# Fitting a nanobody to ribosomal protein uL29

A lone phenylalanine is the only aromatic residue in this mostly helical binding site, among charged side chains, leucines and alanines. It belongs to our target, large ribosomal subunit protein uL29 from Planctomycetota.

Target sequence: MQIMTSARNLREMSAEQLQFQLDEAQKALFDLRCKAASEKLETPSLVRRARREIARIKTVLRLQELAKV

Starting nanobody: QVQLVESGGGLVQAGGSLRLSCAASGLDISFYDMAWFRRAPGKEREFVAAITGIRGITYYADSVKGRFTISRDHAKNTVSLQMNSLRPEDTAVYYCAAAFLLPRLGIRRPEAYEYWGQGTRVTVSA

Modelled complex:
Amino acid sequence: MQIMTSARNLREMSAEQLQFQLDEAQKALFDLRCKAASEKLETPSLVRRARREIARIKTVLRLQELAKV
Amino acid sequence: QVQLVESGGGLVQAGGSLRLSCAASGLDISFYDMAWFRRAPGKEREFVAAITGIRGITYYADSVKGRFTISRDHAKNTVSLQMNSLRPEDTAVYYCAAAFLLPRLGIRRPEAYEYWGQGTRVTVSA
């Protein structure tokens, strides 16, 4: 559910909105890795999810670039 | 196991105030986008307010802007909705919802949220 909903919402966003979303996801990944290093939490799944979201955003940005004539 | 538990609902007269709380367990609200939705009898779920996990950016439905305030307490891992100047049309079951890294366009969409509480009833009498 969330993966399908996320991809649909991403494809509706402008390149500027996607770049902002990418920056936000990258900050989340950084904060999660810092927390994992200093605290004992079950963050490996969230790190994996953040990496997947970053990859999805980059894919949508690339597809938008390729759609330019 | 993620659990969201709402509290603070009740009966209040128009013009009154209520404060709803959502206690989260099994997730850290610092990394999740948190939202309140409501469902009035015979109506679809309606977006009320949200606060993003990473930067704490808030969003409000136009119908509640200026009257409701979403906030969070990281130490207690809770999200709150302060509801002032209540009106009979605010009568609904209020739900807390959470999702990880929602795109901006998904913040107001109930189908984008992955965890939900069972709801707390708010009744505003004339």

The binder meets the target through three loops, CDR1, CDR2 and CDR3. Numbering is sequential along each chain, without an antibody scheme. Every structure and binding effect here is a computational prediction, not a measurement. Each round mutates the best design so far, called the current lead.

## Round 1: Ile57Arg + Pro103Tyr

Problem: Could Ile57Arg + Pro103Tyr give the binder a tighter hold?

Solution: No, the predicted hold stays similar. In CDR2, arginine rests against target Phe20, as isoleucine did. In CDR3, proline touched target Asn9 and Leu10, while tyrosine covers a wider patch and hydrogen-bonds to target Glu53. However, the binder shifts and loses contacts elsewhere, including Arg104's backbone hydrogen bond to target Gln21, perhaps cancelling the gain. The starting design remains the current lead.

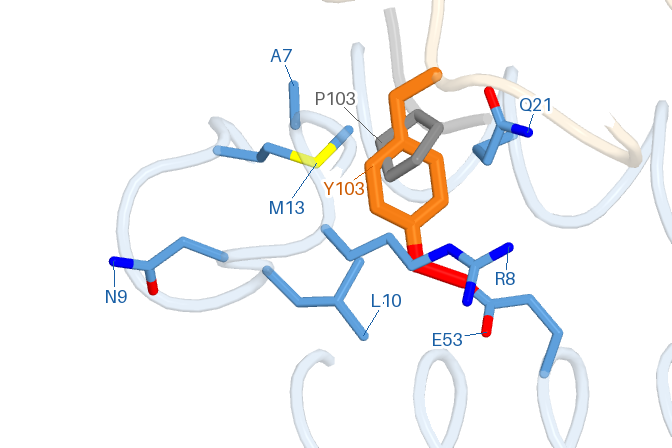
Pro103Tyr near target Leu10, Gln21 and Glu53, with the old side chain gray, the new one orange and target residues blue. Only one of the repeated predictions is pictured each time, with dashes for its possible hydrogen bonds; some don't hold up in repeat predictions, and the text doesn't count them.

## Round 2: Ile54Val + Leu105Pro

Problem: In what direction, if any, would Ile54Val + Leu105Pro move binding?

Solution: Upward, by prediction. The smaller valine in CDR2 keeps isoleucine's contacts with target Glu24, Lys27 and Ala28. In CDR3, proline stays against target Met13 and trades Glu12 for Asn9. Its ring may steady the loop, though either mutation could be responsible. Both join the current lead.

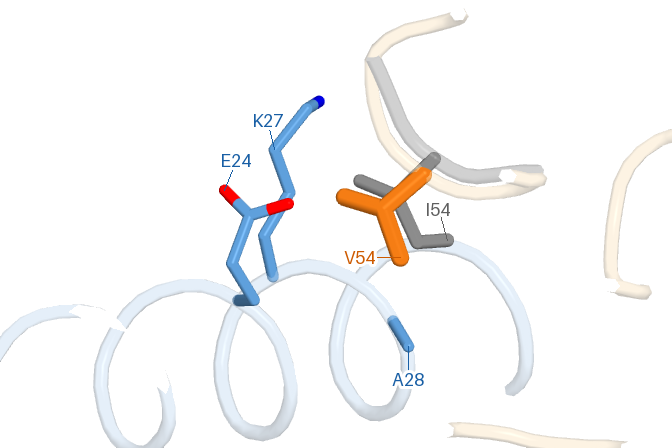
Ile54Val beside target Glu24, Lys27 and Ala28.

## Round 3: Arg55Tyr + Phe100Tyr

Problem: What's the effect of Arg55Tyr + Phe100Tyr on binding?

Solution: Negative, and strongly so in the prediction, which finds no reliable bound arrangement. CDR2's Arg55 had a salt bridge to target Glu24 that tyrosine cannot make. CDR3's Phe100 sat among target Leu32, Leu46, Arg49 and Ala50, where burying a hydroxyl may be costly. Neither mutation is kept.

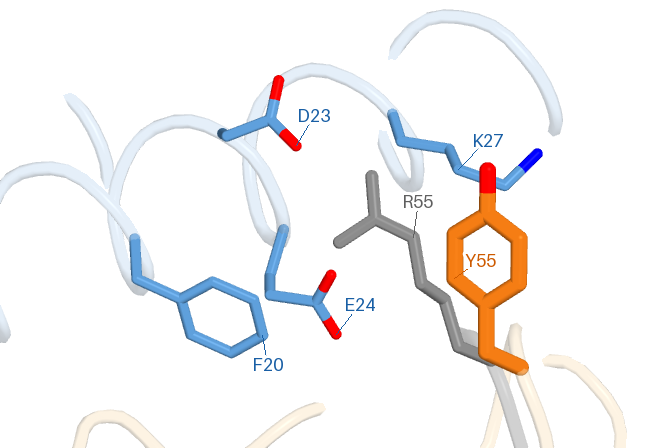
Arg55Tyr overlaid on the current lead's pose, near target Glu24 and Lys27.

## Round 4: Val54Lys + Phe100Ile

Problem: Could Val54Lys + Phe100Ile tighten the binder's hold?

Solution: No, a far looser hold is predicted. The variant cannot be placed confidently, so the old contacts are our only clues. Lysine in CDR2 would bring positive charge near target Lys27, and branched isoleucine may fill Phe100's mostly hydrophobic pocket poorly. The current lead stands.

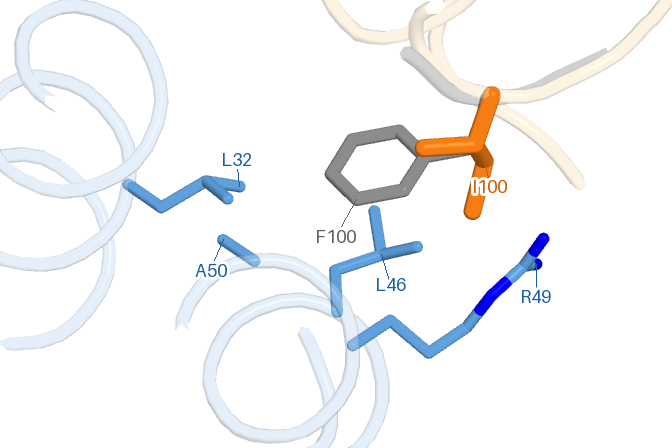
Phe100Ile overlaid on the current lead's pose, among target Leu32, Leu46, Arg49 and Ala50.

## Round 5: Val54Glu + Leu101Lys

Problem: Which way, if any, would Val54Glu + Leu101Lys move binding?

Solution: Sharply downward in the model, with no dependable pose. Both mutations put charges where nonpolar side chains were packed. Glutamate may repel target Glu24, while lysine replaces a CDR3 leucine nestled against target Ala25, Ala28, Ala50 and Glu53. Even that nearby acid may not repay the cost of burying a charge. Both are dropped.

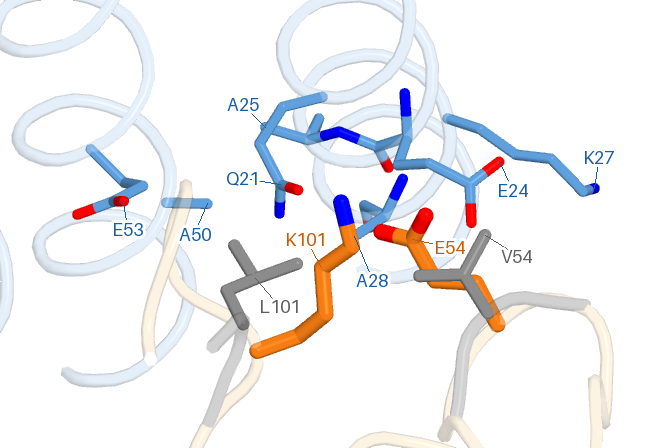
Val54Glu + Leu101Lys overlaid on the current lead's pose, near target Glu24, Ala25, Ala28 and Ala50.

## Round 6: Pro103Asn + Glu114Tyr

Problem: In brief, how does Pro103Asn + Glu114Tyr affect binding?

Solution: The predicted effect is very negative, and the binder's position becomes uncertain. Within CDR3, asparagine removes the rigid ring that lay against target Asn9 and Leu10, and tyrosine removes the charge that paired with target Arg49. Either loss could matter, and the pair is discarded.

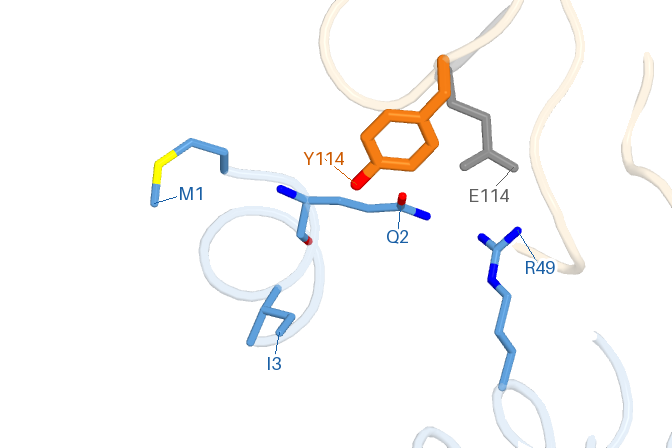
Glu114Tyr overlaid on the current lead's pose, near target Gln2 and Arg49.

## Round 7: Ile57Arg + Gly106Ile

Problem: Could Ile57Arg + Gly106Ile give a firmer grip?

Solution: Yes, the computed grip is firmer. Binder Ile57 only grazed target Phe20 and Glu24. Arginine suits both, laying its long chain against the ring and forming a salt bridge with the acid. In CDR3, isoleucine settles against target Asn9, which glycine hardly reached, and nearby contacts rearrange. The credit cannot be divided, and both mutations enter the current lead.

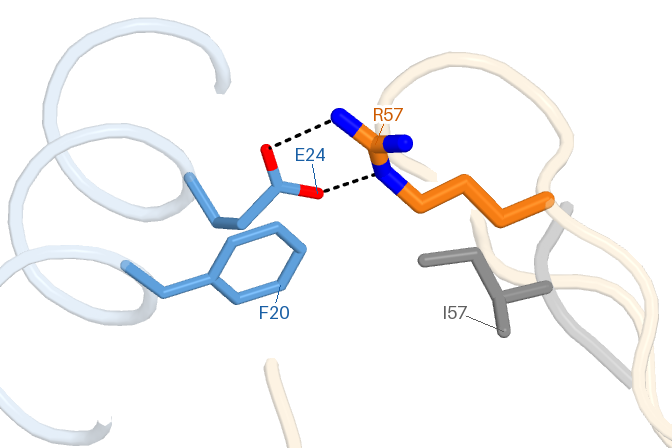
Ile57Arg beside target Phe20 and Glu24.

## Round 8: Arg57Ser + Ile106Ser

Problem: In what direction, if any, would Arg57Ser + Ile106Ser shift binding?

Solution: Downward, the model predicts. Binder Ser57 appears too short for target Phe20 and Glu24, losing both the packing and the salt bridge. Binder Ser106 swaps packing against target Asn9 for a hydrogen bond to it, which apparently does not compensate. Arginine and isoleucine stay.

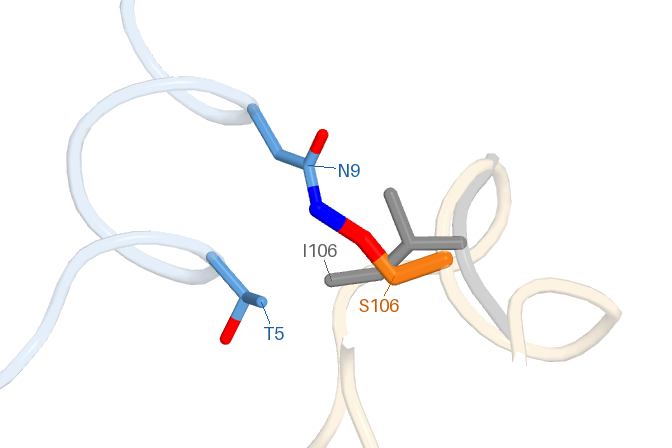
Ile106Ser near target Thr5 and Asn9.

## Round 9: Tyr32Val + Pro103Asn

Problem: What's the effect of Tyr32Val + Pro103Asn on binding?

Solution: Strongly negative by prediction, with no trustworthy pose. CDR1's Tyr32 leaned on target Leu46, which valine may not reach, and binder Pro103 lay against target Met13 and Gln21. Asparagine also featured in round 6, making it a suspect, but it is not tested alone. Neither mutation survives.

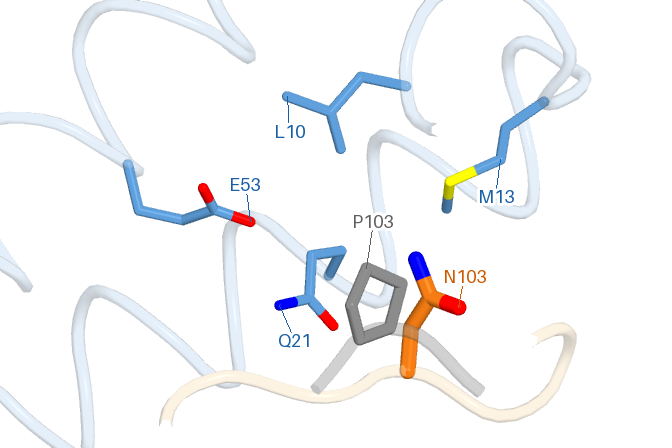
Pro103Asn overlaid on the current lead's pose, near target Met13 and Gln21.

## Round 10: Leu101His + Ala112Trp

Problem: Could Leu101His + Ala112Trp strengthen the hold?

Solution: No, the expected hold is much looser, and no convincing complex emerges. Polar histidine probably suits target Ala25 and Ala50 less well than leucine did. Ala112, also in CDR3, had no lasting target contact, so the contacts cannot tell us what tryptophan contributes. The current lead is unchanged.

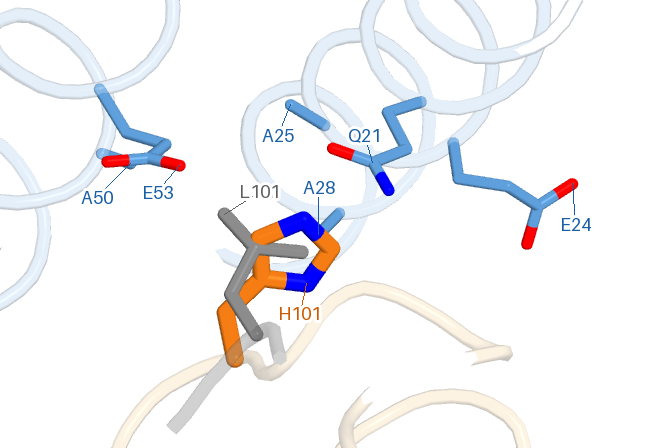
Leu101His near target Ala25, Ala50 and Glu53.

## Round 11: Arg57Trp + Leu102Pro

Problem: Where, if anywhere, would Arg57Trp + Leu102Pro take binding?

Solution: Downward, as computed. Tryptophan keeps the contact with target Phe20 but gives up the salt bridge to Glu24. In CDR3, proline gains a backbone hydrogen bond to target Gln21, which leucine only brushed, while neighboring Leu101 loses its own bond there and its contact with target Glu53. The losses seem to outweigh the gains, and both mutations are dropped.

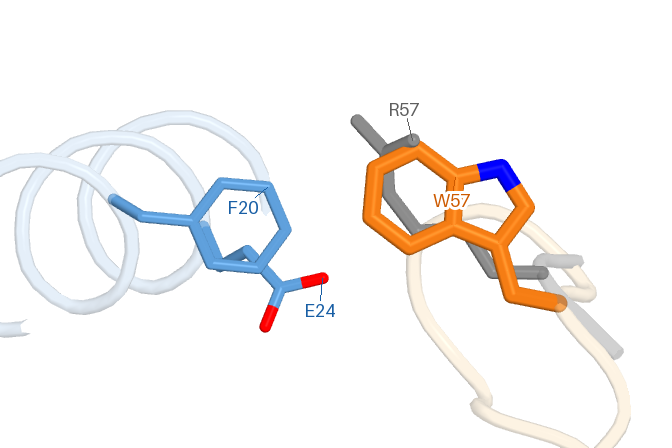
Arg57Trp beside target Phe20 and Glu24.

## Round 12: Asp28Gln + Val54Trp

Problem: What's the effect of Asp28Gln + Val54Trp?

Solution: Negative, for predicted binding. In CDR1, glutamine exchanges a salt bridge with target Lys35 for a hydrogen bond to Glu39. Tryptophan, perhaps too bulky for valine's place by target Glu24 and Lys27, lies farther along that helix against Ala28, Asp31 and Leu32. Binder Arg57 also loses its packing against target Phe20. The current lead stands.

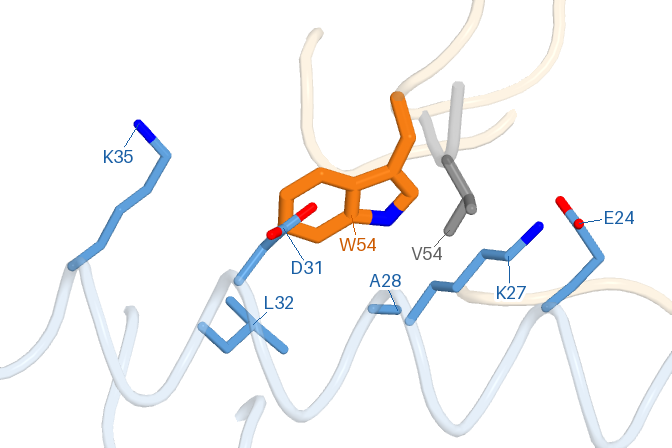
Val54Trp near target Lys27, Ala28, Asp31 and Leu32.

## Round 13: Phe100Met + Glu111Tyr

Problem: Could Phe100Met + Glu111Tyr make the binder hold on more tightly?

Solution: No, the modelled hold is far looser, with no settled placement. Methionine is hydrophobic but lacks the flat ring that fitted against target Leu32 and Leu46, suggesting that shape matters here. CDR3's Glu111 only skimmed target Met4, making it the less likely cause, though it is not ruled out. Both mutations are rejected.

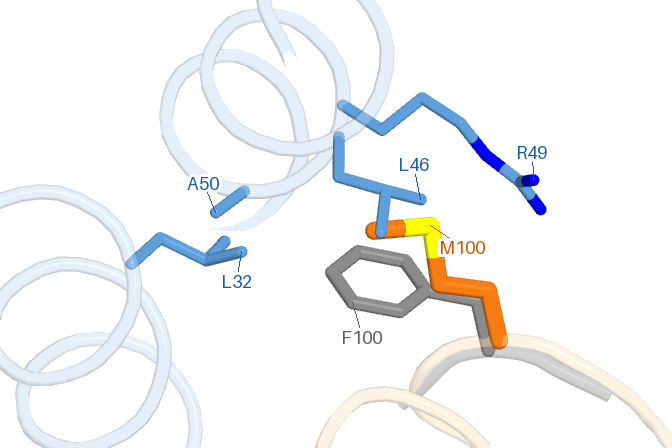
Phe100Met overlaid on the current lead's pose, among target Leu32, Leu46, Arg49 and Ala50.

## Round 14: Pro103Asp + Arg104Pro

Problem: In what direction, if any, would Pro103Asp + Arg104Pro move binding?

Solution: Downward, by prediction. Aspartate retains the contacts with target Met13 and Gln21 but sits near target Glu53, where like charges probably repel. Next along CDR3, proline still meets target Phe20, while binder Pro105 loses contact with target Met13. Neither mutation is kept.

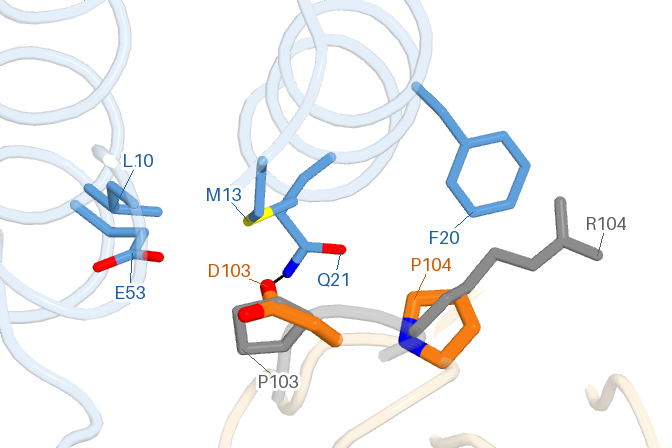
Pro103Asp + Arg104Pro near target Met13, Phe20, Gln21 and Glu53.

## Round 15: Leu102Val + Pro103Tyr

Problem: What's the effect of Leu102Val + Pro103Tyr?

Solution: Positive, for predicted binding. Valine, like leucine, only brushes target Gln21. Where proline met target Met13 and Gln21, tyrosine spreads across Ser6, Asn9, Leu10 and Gln21 and hydrogen-bonds to Glu53. The backbone bond to target Gln21 passes from binder Leu101 to Arg104. Round 1 included this tyrosine without a net gain, so its value may depend on the surrounding residues. Both mutations join the current lead.

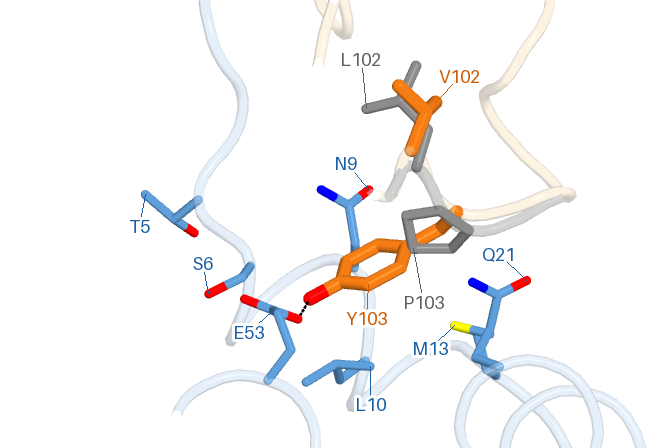
Leu102Val + Pro103Tyr near target Ser6, Asn9, Leu10, Gln21 and Glu53.

## Round 16: Arg57Ile + Arg104Tyr

Problem: Could Arg57Ile + Arg104Tyr give the binder a tighter hold?

Solution: No, a much looser hold is predicted. Isoleucine still touches target Phe20 but cannot form a salt bridge with Glu24. Tyrosine makes no stable target contact, whereas binder Arg104 lay against target Phe20 and bonded to Gln21 through its backbone. Losing these anchors together plausibly explains the drop, and both arginines stay.

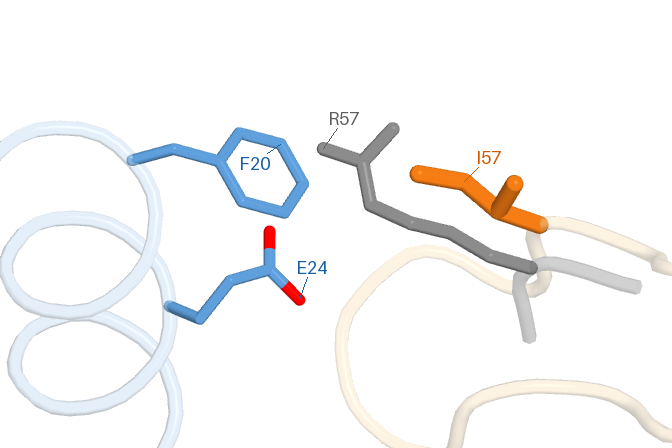
Arg57Ile beside target Phe20 and Glu24.

## What this target wants from a binder

The best design comes from round 15 and carries Ile54Val + Ile57Arg + Leu102Val + Pro103Tyr + Leu105Pro + Gly106Ile. It is predicted to bind far better than the start, with a confidently modelled interface.

Final sequence: QVQLVESGGGLVQAGGSLRLSCAASGLDISFYDMAWFRRAPGKEREFVAAITGVRGRTYYADSVKGRFTISRDHAKNTVSLQMNSLRPEDTAVYYCAAAFLVYRPIIRRPEAYEYWGQGTRVTVSA

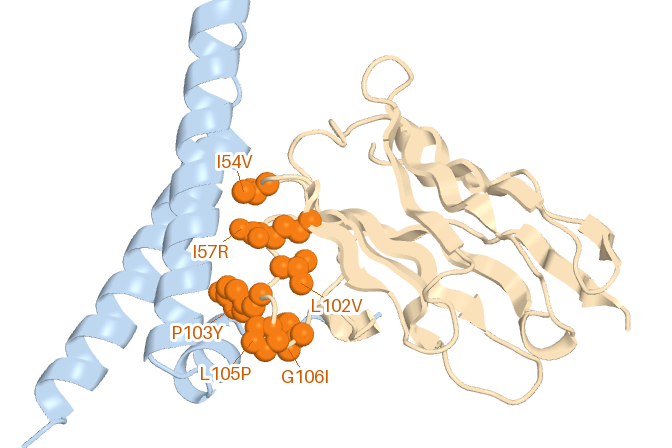
The final complex, with the target pale blue, the binder pale orange and side chains that differ from the start as orange spheres.

The predictions favor a hydrophobic center in CDR3, with Phe100 against target Leu32 and Leu46, and Leu101 against target Ala25, Ala28 and Ala50. In a loop that also carries Val102, Pro105 and Ile106, they favor Tyr103, whose hydroxyl can reach target Glu53.

Around that center, they favor a compact nonpolar residue at binder position 54, arginines at 57 and 104 against target Phe20, and matched charges. Binder Arg55 and Arg57 pair with target Glu24, binder Asp28 with target Lys35, and binder Glu114 with target Arg49. CDR1's Phe31 and Tyr32 add aromatic packing.

Because the mutations come in pairs, advice on any single position is an inference. Still, the predictions argue against replacing the binder's Phe100, making 101 polar, adding charge or a large ring at 54, putting asparagine or aspartate at 103, or giving up the salt bridges.